Nanobody mutations against a Fic family protein

The target is a Fic family protein from Eubacteriales: MLTVLLNTVNEEVTFEYWCKFNEYIARNEALEWGKLRTGTVGISGTNYVPPVPEKEKTIEELKNILSSTSSSATDKALEAFTWGARGQFFWDGNKRTSLLLANKILVSSGAGIMTITDKYMEQFNSLLLEYYNTGESRELKQFLCDNAILGLTI

The starting nanobody, numbered sequentially along its chain, is: QVQLVESGGGLVQAGGSLRLSCAASGRTFILYFMGWFRQAPGKEREFVAVVLNINPFTDYAHSVKGRFTISRDNAKNTVYLQMNSLKPEDTAVYYCAVRDLLDLGGSWGYWGQGTQVTVSS

Predicted starting complex, target first:
């Protein structure tokens, strides 16, 4: 069932599809899953408190990321990951859900796979924490672009 | 929780062929590599081939390119390694493995018991 969600490379991502990513990732691991959170969450290691998401605004933000005509698939995937990770739109599983969204974008376009080997995890976690604190994604995006995207060949 | 069972190993003459299978059961992964590694006597385990669970991404060790083909049957949750033009140097225990790509910083964390391949001259 979950494999079917990912095997349709040309299937468009919608708000409902993105929520289903979280449902499968966070099922039985959170108070609720597969829907936007309605209360406050924190992020370990930072004082940044992400705003409680508003449904219409969140739908529009996701649509803008996905429909951009000036961005490469890689740029969209990086934007989707950083947006979802810091936005904390769900009760749990936000990083994994954002990674899955980014990989759906990359795989659908044949642009690669985003993953991080053990070797880079300390640097990734440091850059992610800085991004949580400041909202500035440029260094984290550059790091992911340089070190975390594996190419695909057909 | 996760079980990987290899089969199809055996004794074969140089120049021959074998087809290995790896059946996966238990936990369902969302985005993952499934691959083959091998270990010859007195040597370290080495990468052989990999396939992504979505999209036909594959990759191979240089020493097997053109001779080995990895494939996946999604309906059976099974991965195959077709080994052609076998050489005595291919003699090893062959292991199936899974790497969960949503577990950032993770490694190949799930392994089968292995199946012996012996290529005689």
């Amino acid at each position: 069932m979950l494999t079917v969600l990912l095997n349709t490379v040309n299937e468009e991502v919608t708000f409902e599809y993105w929520c289903k990513f979280n449902e499968y990732i966070a099922r039985n691991e959170a108070l609720e899953w597969g829907k936007l959170r309605t209360g406050t969450v924190g992020i370990s290691g930072t004082n940044y408190v992400p705003p409680v998401p508003e449904k219409e605004k969140t739908i529009e933000e996701l649509k803008n990321i996905l429909s951009s005509t000036s961005s490469s698939a890689t740029d969209k995937a990086l934007e989707a990951f950083t947006w979802g990770a810091r936005g904390q739109f769900f009760w749990d599983g936000n990083k994994r859900t954002s990674l899955l969204l980014a990989n759906k974008i990359l795989v659908s376009s044949g642009a690669g796979i985003m993953t991080i080997t053990d070797k880079y995890m300390e640097q990734f976690n440091s850059l992610l924490l800085e991004y949580y604190n400041t909202g500035e994604s440029r260094e984290l995006k550059q790091f992911l672009c340089d070190n975390a995207i594996l190419g695909l060949t057909i | 929780q996760v079980q990987l069972v290899e089969s199809g190993g055996g004794l074969v003459q140089a120049g021959g062929s074998l087809r290995l299978s790896c059946a996966a059961s238990g936990r369902t992964f969302i985005l993952y590599f499934m691959g083959w590694f091998r270990q010859a006597p007195g040597k370290e385990r080495e990468f052989v081939a990999v396939v992504l669970n979505i999209n036909p991404f594959t990759d191979y060790a240089h020493s097997v390119k053109g001779r080995f083909t990895i494939s996946r049957d999604n309906a059976k949750n099974t991965v195959y390694l077709q080994m052609n033009s076998l050489k005595p140097e291919d003699t090893a225990v062959y292991y199936c493995a899974v790497r969960d790509l949503l577990d950032l910083g993770g490694s190949w964390g799930y392994w089968g018991q292995g199946t012996q391949v012996t290529v005689s001259s």

All structures and binding effects here are computed predictions, not experimental measurements.

The first mutant, R99Y/L104I in CDR3, improves predicted binding and becomes the best design so far. Binder Arg99 only grazes the target, whereas Tyr99 lies against target Thr115 and hydrogen-bonds to it. Ile104 keeps the leucine's contacts with target Ile116 and Phe124 but loses the rest, and binder Gly106 gains backbone hydrogen bonds to target Ile116 and Asp118. The new bonds may explain the gain, though neither mutation is tested alone.

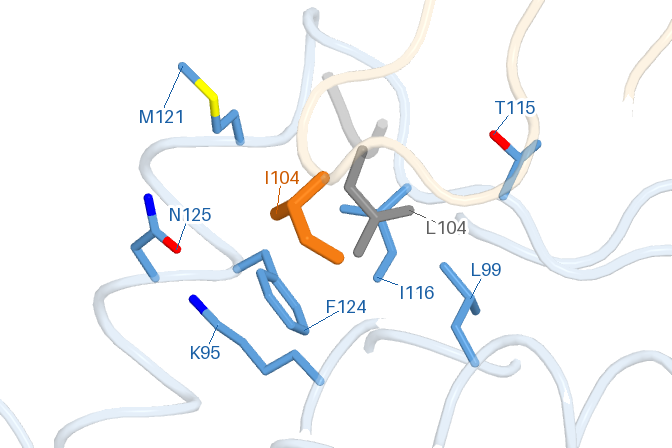
L104I, with the old side chain gray, the new one orange and target residues including Ile116 and Phe124 blue. In every panel, a dashed line is a polar contact in that particular model; a bond that most other predictions lack is treated as absent in the text.

With I30Y/Y99T, predicted binding is greatly reduced. In CDR1, Tyr30 still meets target Leu2 and Tyr24 but loses the isoleucine's contact with target Leu100. Thr99, perhaps too short, gives up the hold on target Thr115.

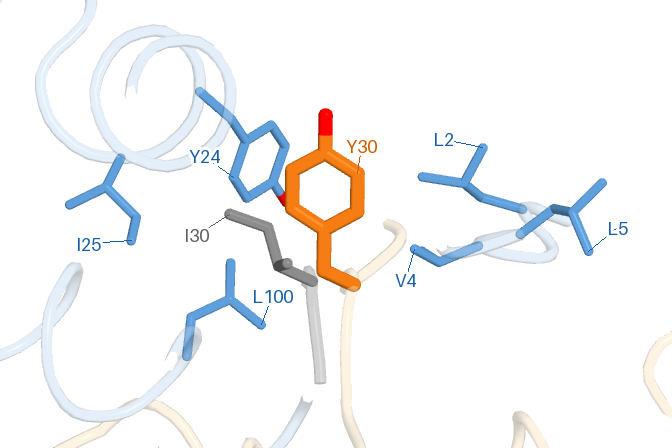
I30Y beside target Leu2, Tyr24 and Leu100.

F57V/I104N sharply reduces predicted binding, and no reliable bound structure emerges. The mutations shrink the CDR2 side chain resting on target Leu152 and put a polar amide where Ile104 meets target Ile116 and Phe124. Either could cost hydrophobic packing.

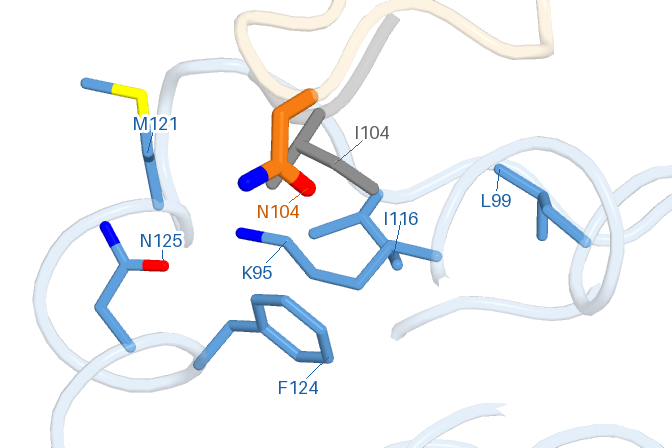
I104N laid onto the earlier pose, near target Ile116 and Phe124.

Predicted binding is much reduced for L31R/L101F, which cannot be placed with confidence. Binder Leu31 in CDR1 touches target Leu100, Asn103 and Ile113, while Leu101 in CDR3 touches target Ile113 and Thr115. A charge or a bulky ring may fit poorly on this largely nonpolar patch.

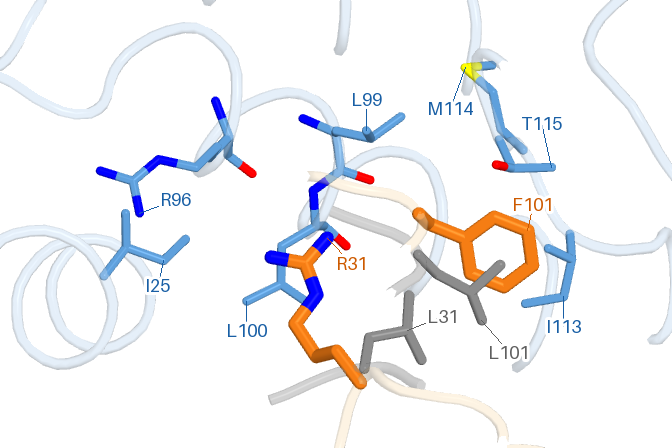
L31R/L101F laid onto the earlier pose, near target Leu100, Ile113 and Thr115.

The mutant Y99N/G106Y reduces predicted binding. Asn99 loses target Thr115, and Tyr106 only brushes target Ile116 and Asp118, where glycine makes backbone hydrogen bonds. Glycine's flexibility may be what lets CDR3 form them.

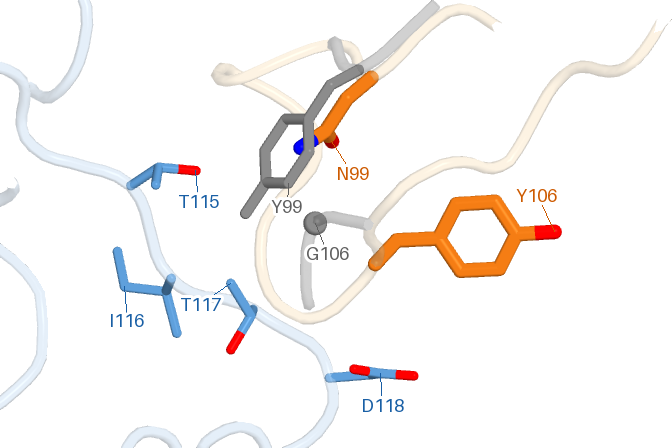
Y99N/G106Y along target Thr115 to Asp118.

Y32K/I54G brings a large reduction in predicted binding and leaves the binding mode uncertain. In CDR2, glycine removes the side chain that covers target Leu6 and Val107. Binder Tyr32 has no stable target contact, but an indirect effect of replacing it cannot be excluded.

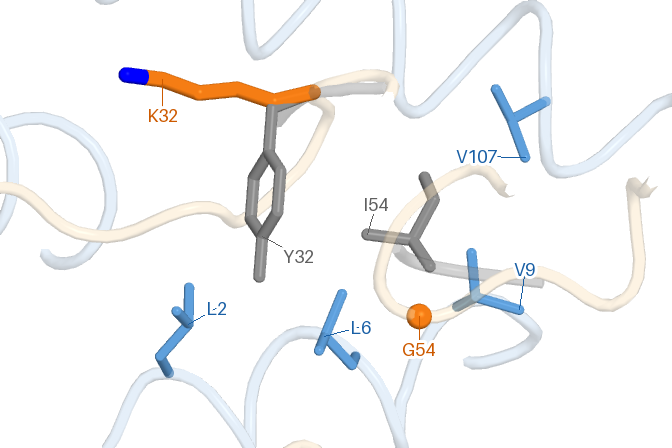
Y32K/I54G laid onto the earlier pose, near target Leu6 and Val107.

With L101I/L102I, predicted binding is improved, and both CDR3 mutations are carried forward. Ile101 keeps target Ile113 but loses Thr115; Ile102 keeps target Ile25 and Leu100 but loses Leu99. Elsewhere, binder Leu31 reaches target Leu6, and binder Ile104 trades target Ile116 for Lys95 and Met121. Isoleucine branches closer to the backbone than leucine and may settle the loop differently, but the contacts give no clear explanation.

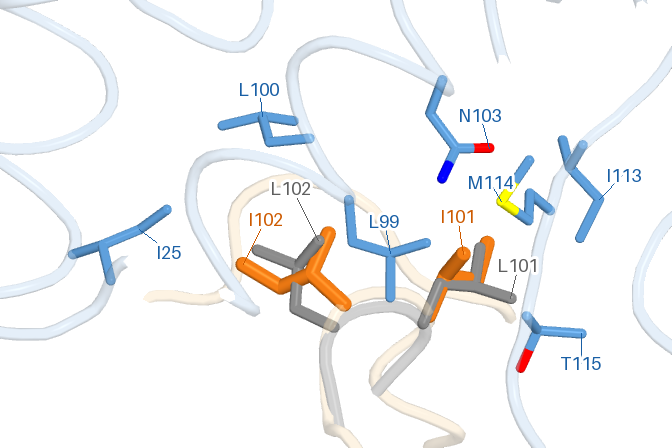
L101I/L102I beside target Ile25, Leu100 and Ile113.

F33L/I102Y greatly reduces predicted binding. Position 33 in CDR1 makes little contact before or after, while Tyr102 retains target Ile25 and Leu100 and adds Arg96. These contacts do not explain the loss: touching more of the target need not mean fitting it better.

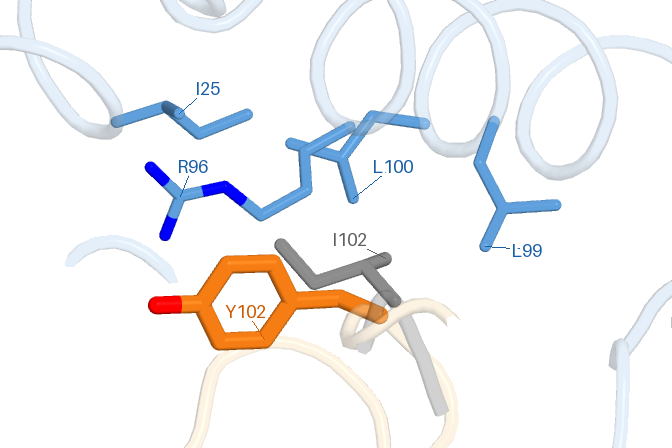
I102Y among target Ile25, Arg96, Leu99 and Leu100.

For Y99N/I101V, predicted binding is strongly reduced. Val101 stays on target Ile113 and gains a backbone hydrogen bond to Thr115. That apparently cannot offset losing the tyrosine's hold on Thr115 and the bond between binder Gly106 and target Ile116.

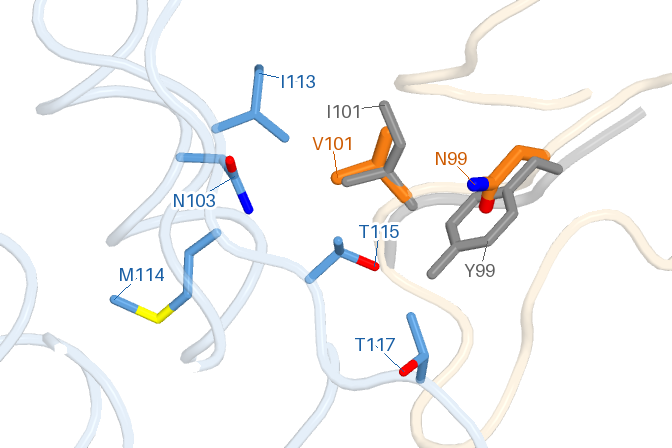
Y99N/I101V near target Ile113 and Thr115.

I101E/I102L leaves predicted binding reduced. Glu101 adds hydrogen bonds to target Asn103 and Thr115, and Leu102 exchanges target Ile25 for Leu99. However, the bonds from binder Tyr99 to target Thr115 and from binder Gly106 to target Ile116 disappear. Glutamate may compete with the tyrosine, and partly burying its charge may be costly.

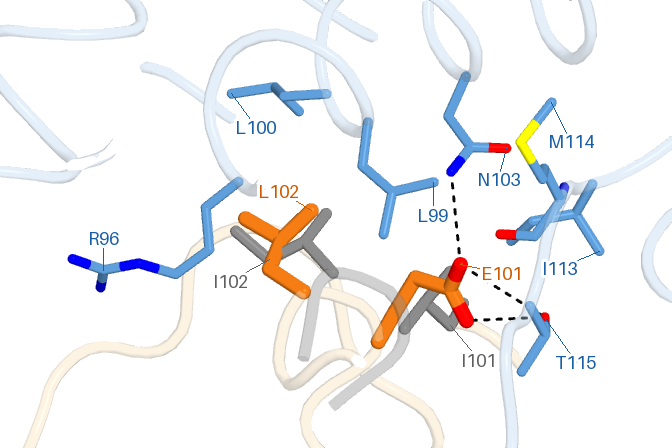
I101E/I102L near target Leu99, Asn103 and Thr115.

Predicted binding is sharply reduced with L31Y/F57R, and the complex cannot be modelled reliably. Tyrosine may crowd the place of binder Leu31 against target Leu6 and Asn103, while arginine brings a charge to the position facing target Leu152.

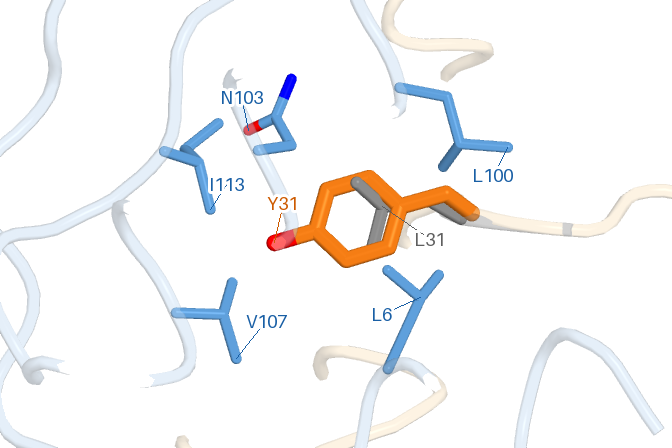
L31Y laid onto the earlier pose, near target Leu6 and Asn103.

L52M/P56D, in CDR2, improves predicted binding and becomes the best design so far. Met52 keeps the leucine's contact with target Ile113 and also reaches Leu152, as suits a longer, flexible hydrophobic chain. Binder Pro56 has no lasting contact, and Asp56 only skims target Ile154. The added packing is a plausible cause, although this pair does not separate the mutations.

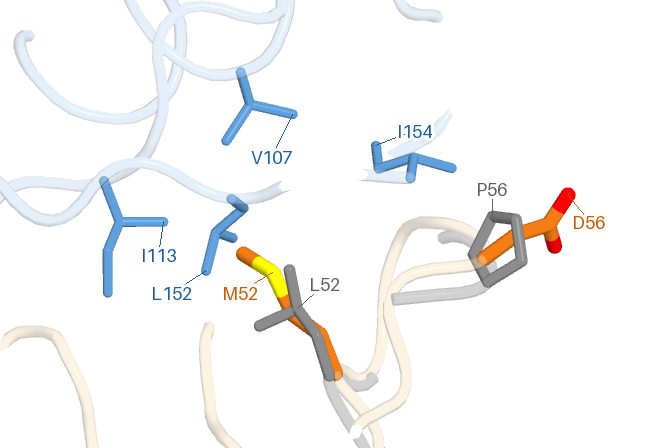
L52M/P56D beside target Ile113, Leu152 and Ile154.

Restoring two starting residues with M52L/I104L reduces predicted binding. Leu52 loses target Leu152, and Leu104 keeps target Lys95 and Met121 but loses Phe124. Both positions remain hydrophobic, which suggests that reach and shape matter too.

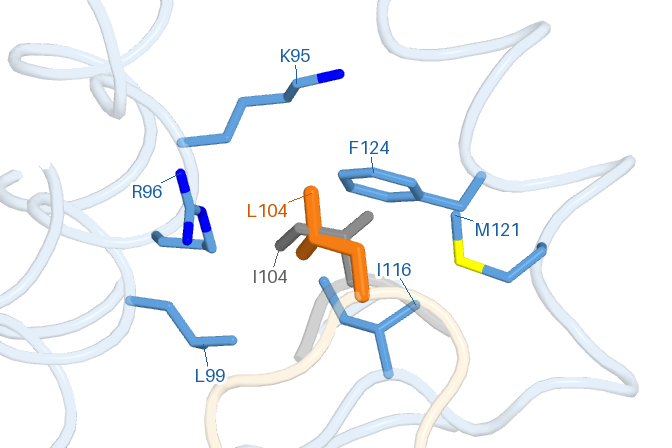
I104L among target Lys95, Met121 and Phe124.

With I101L/G105L, predicted binding is greatly reduced, and no dependable placement is found. Leu101 is tolerated in earlier designs, so suspicion falls on position 105. Glycine there hydrogen-bonds to the backbone of target Ile116, a close approach that a side chain could obstruct.

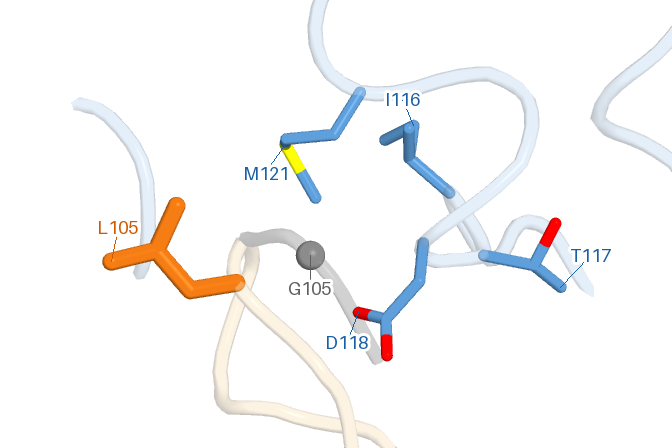
G105L near target Ile116, Asp118 and Met121.

N55Y/Y99F strongly reduces predicted binding, and the nanobody shifts on the target. In CDR2, Tyr55 loses the asparagine's contact with target Ile154, and binder Phe57 leaves target Leu152. Phe99 lacks the tyrosine's hydroxyl and only grazes target Thr115. This suggests that a ring alone is insufficient, though Tyr55 could also drive the shift.

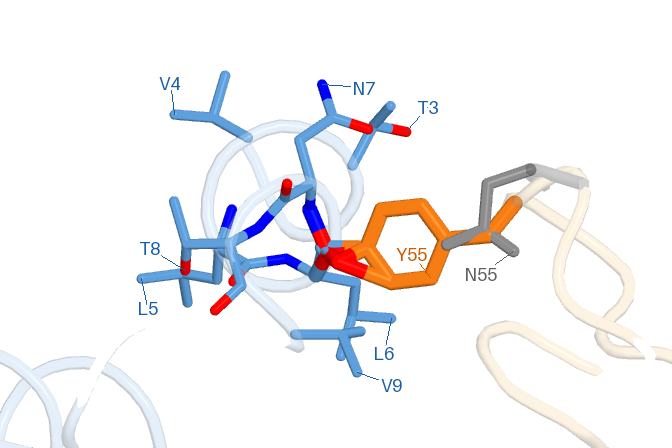
N55Y, with the old binder laid onto the new pose, near target Thr3 to Val9.

The mutant F33S/I102L shows much reduced predicted binding. Binder Phe33 rests on target Ile113 in the best design so far, and the small, polar serine loses that contact. Leu102 again lets go of target Ile25. Lost nonpolar packing at either site may be responsible.

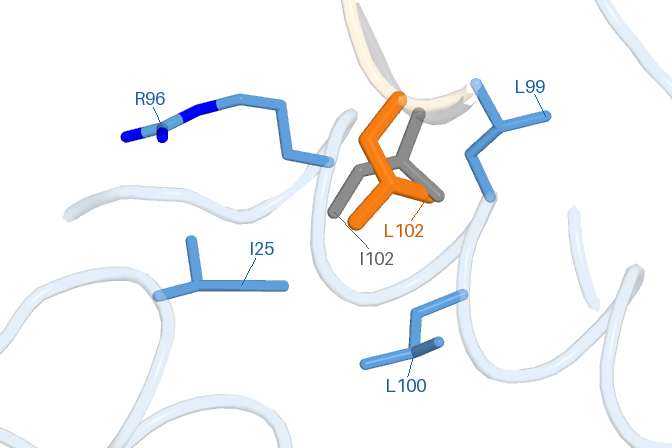
I102L beside target Ile25, Leu99 and Leu100.

For Y99N/G106T, predicted binding is greatly reduced. Asn99 fails to hold target Thr115, and Thr106 loses the glycine's backbone bonds to target Ile116 and Asp118. CDR3 probably loses much of its anchoring to this target loop.

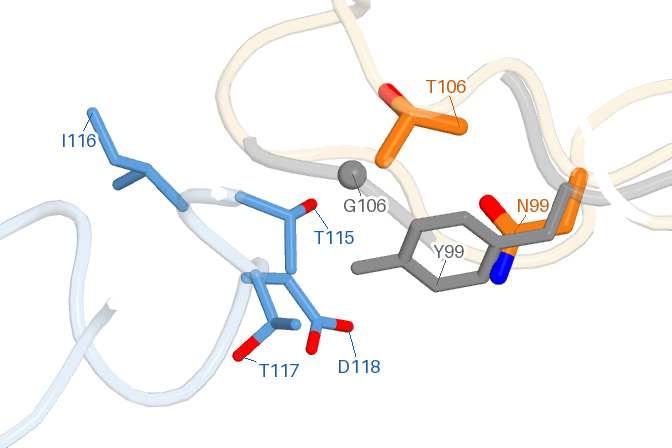
Y99N/G106T along target Thr115 to Asp118.

The best design overall carries L52M/P56D/R99Y/L101I/L102I/L104I, with a confidently modelled interface and predicted binding greatly improved over the start: QVQLVESGGGLVQAGGSLRLSCAASGRTFILYFMGWFRQAPGKEREFVAVVMNINDFTDYAHSVKGRFTISRDNAKNTVYLQMNSLKPEDTAVYYCAVYDIIDIGGSWGYWGQGTQVTVSS

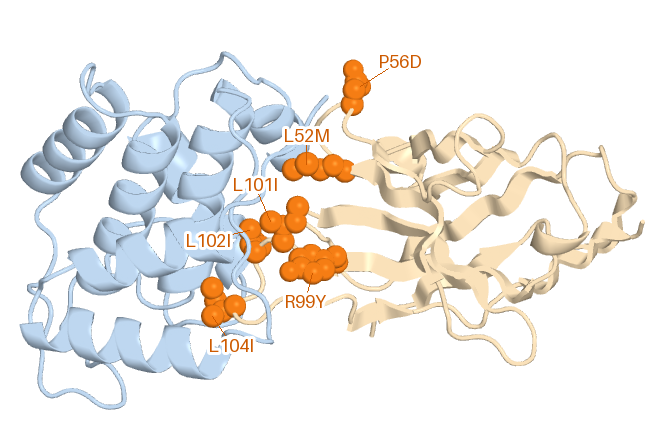
The final complex, with the target pale blue, the binder pale orange and side chains that differ from the start as orange spheres.

The predictions favor a binder whose CDR3 hydrogen-bonds to the target loop from Thr115 to Asp118, using tyrosine at 99 and glycines at 105 and 106. Around that anchor they favor branched hydrophobic side chains: Ile101 on target Ile113, Ile102 on the target's helical Ile25, Leu99 and Leu100, and Ile104 on target Lys95, Met121 and Phe124. Binder Ile30, Leu31 and Ile54 extend the nonpolar cover over the helices, while binder Phe33, Met52 and Phe57 cover target Ile113 and Leu152.

Because the mutations come in pairs, warnings about single positions are inferences. Still, the predictions argue against replacing the binder's Tyr99 or either glycine, putting aromatic rings at 30, 31, 101 or 102, and making the hydrophobic contact residues small, polar or charged. They favor modest changes in hydrophobic shape that preserve the hydrogen bonds to the target loop.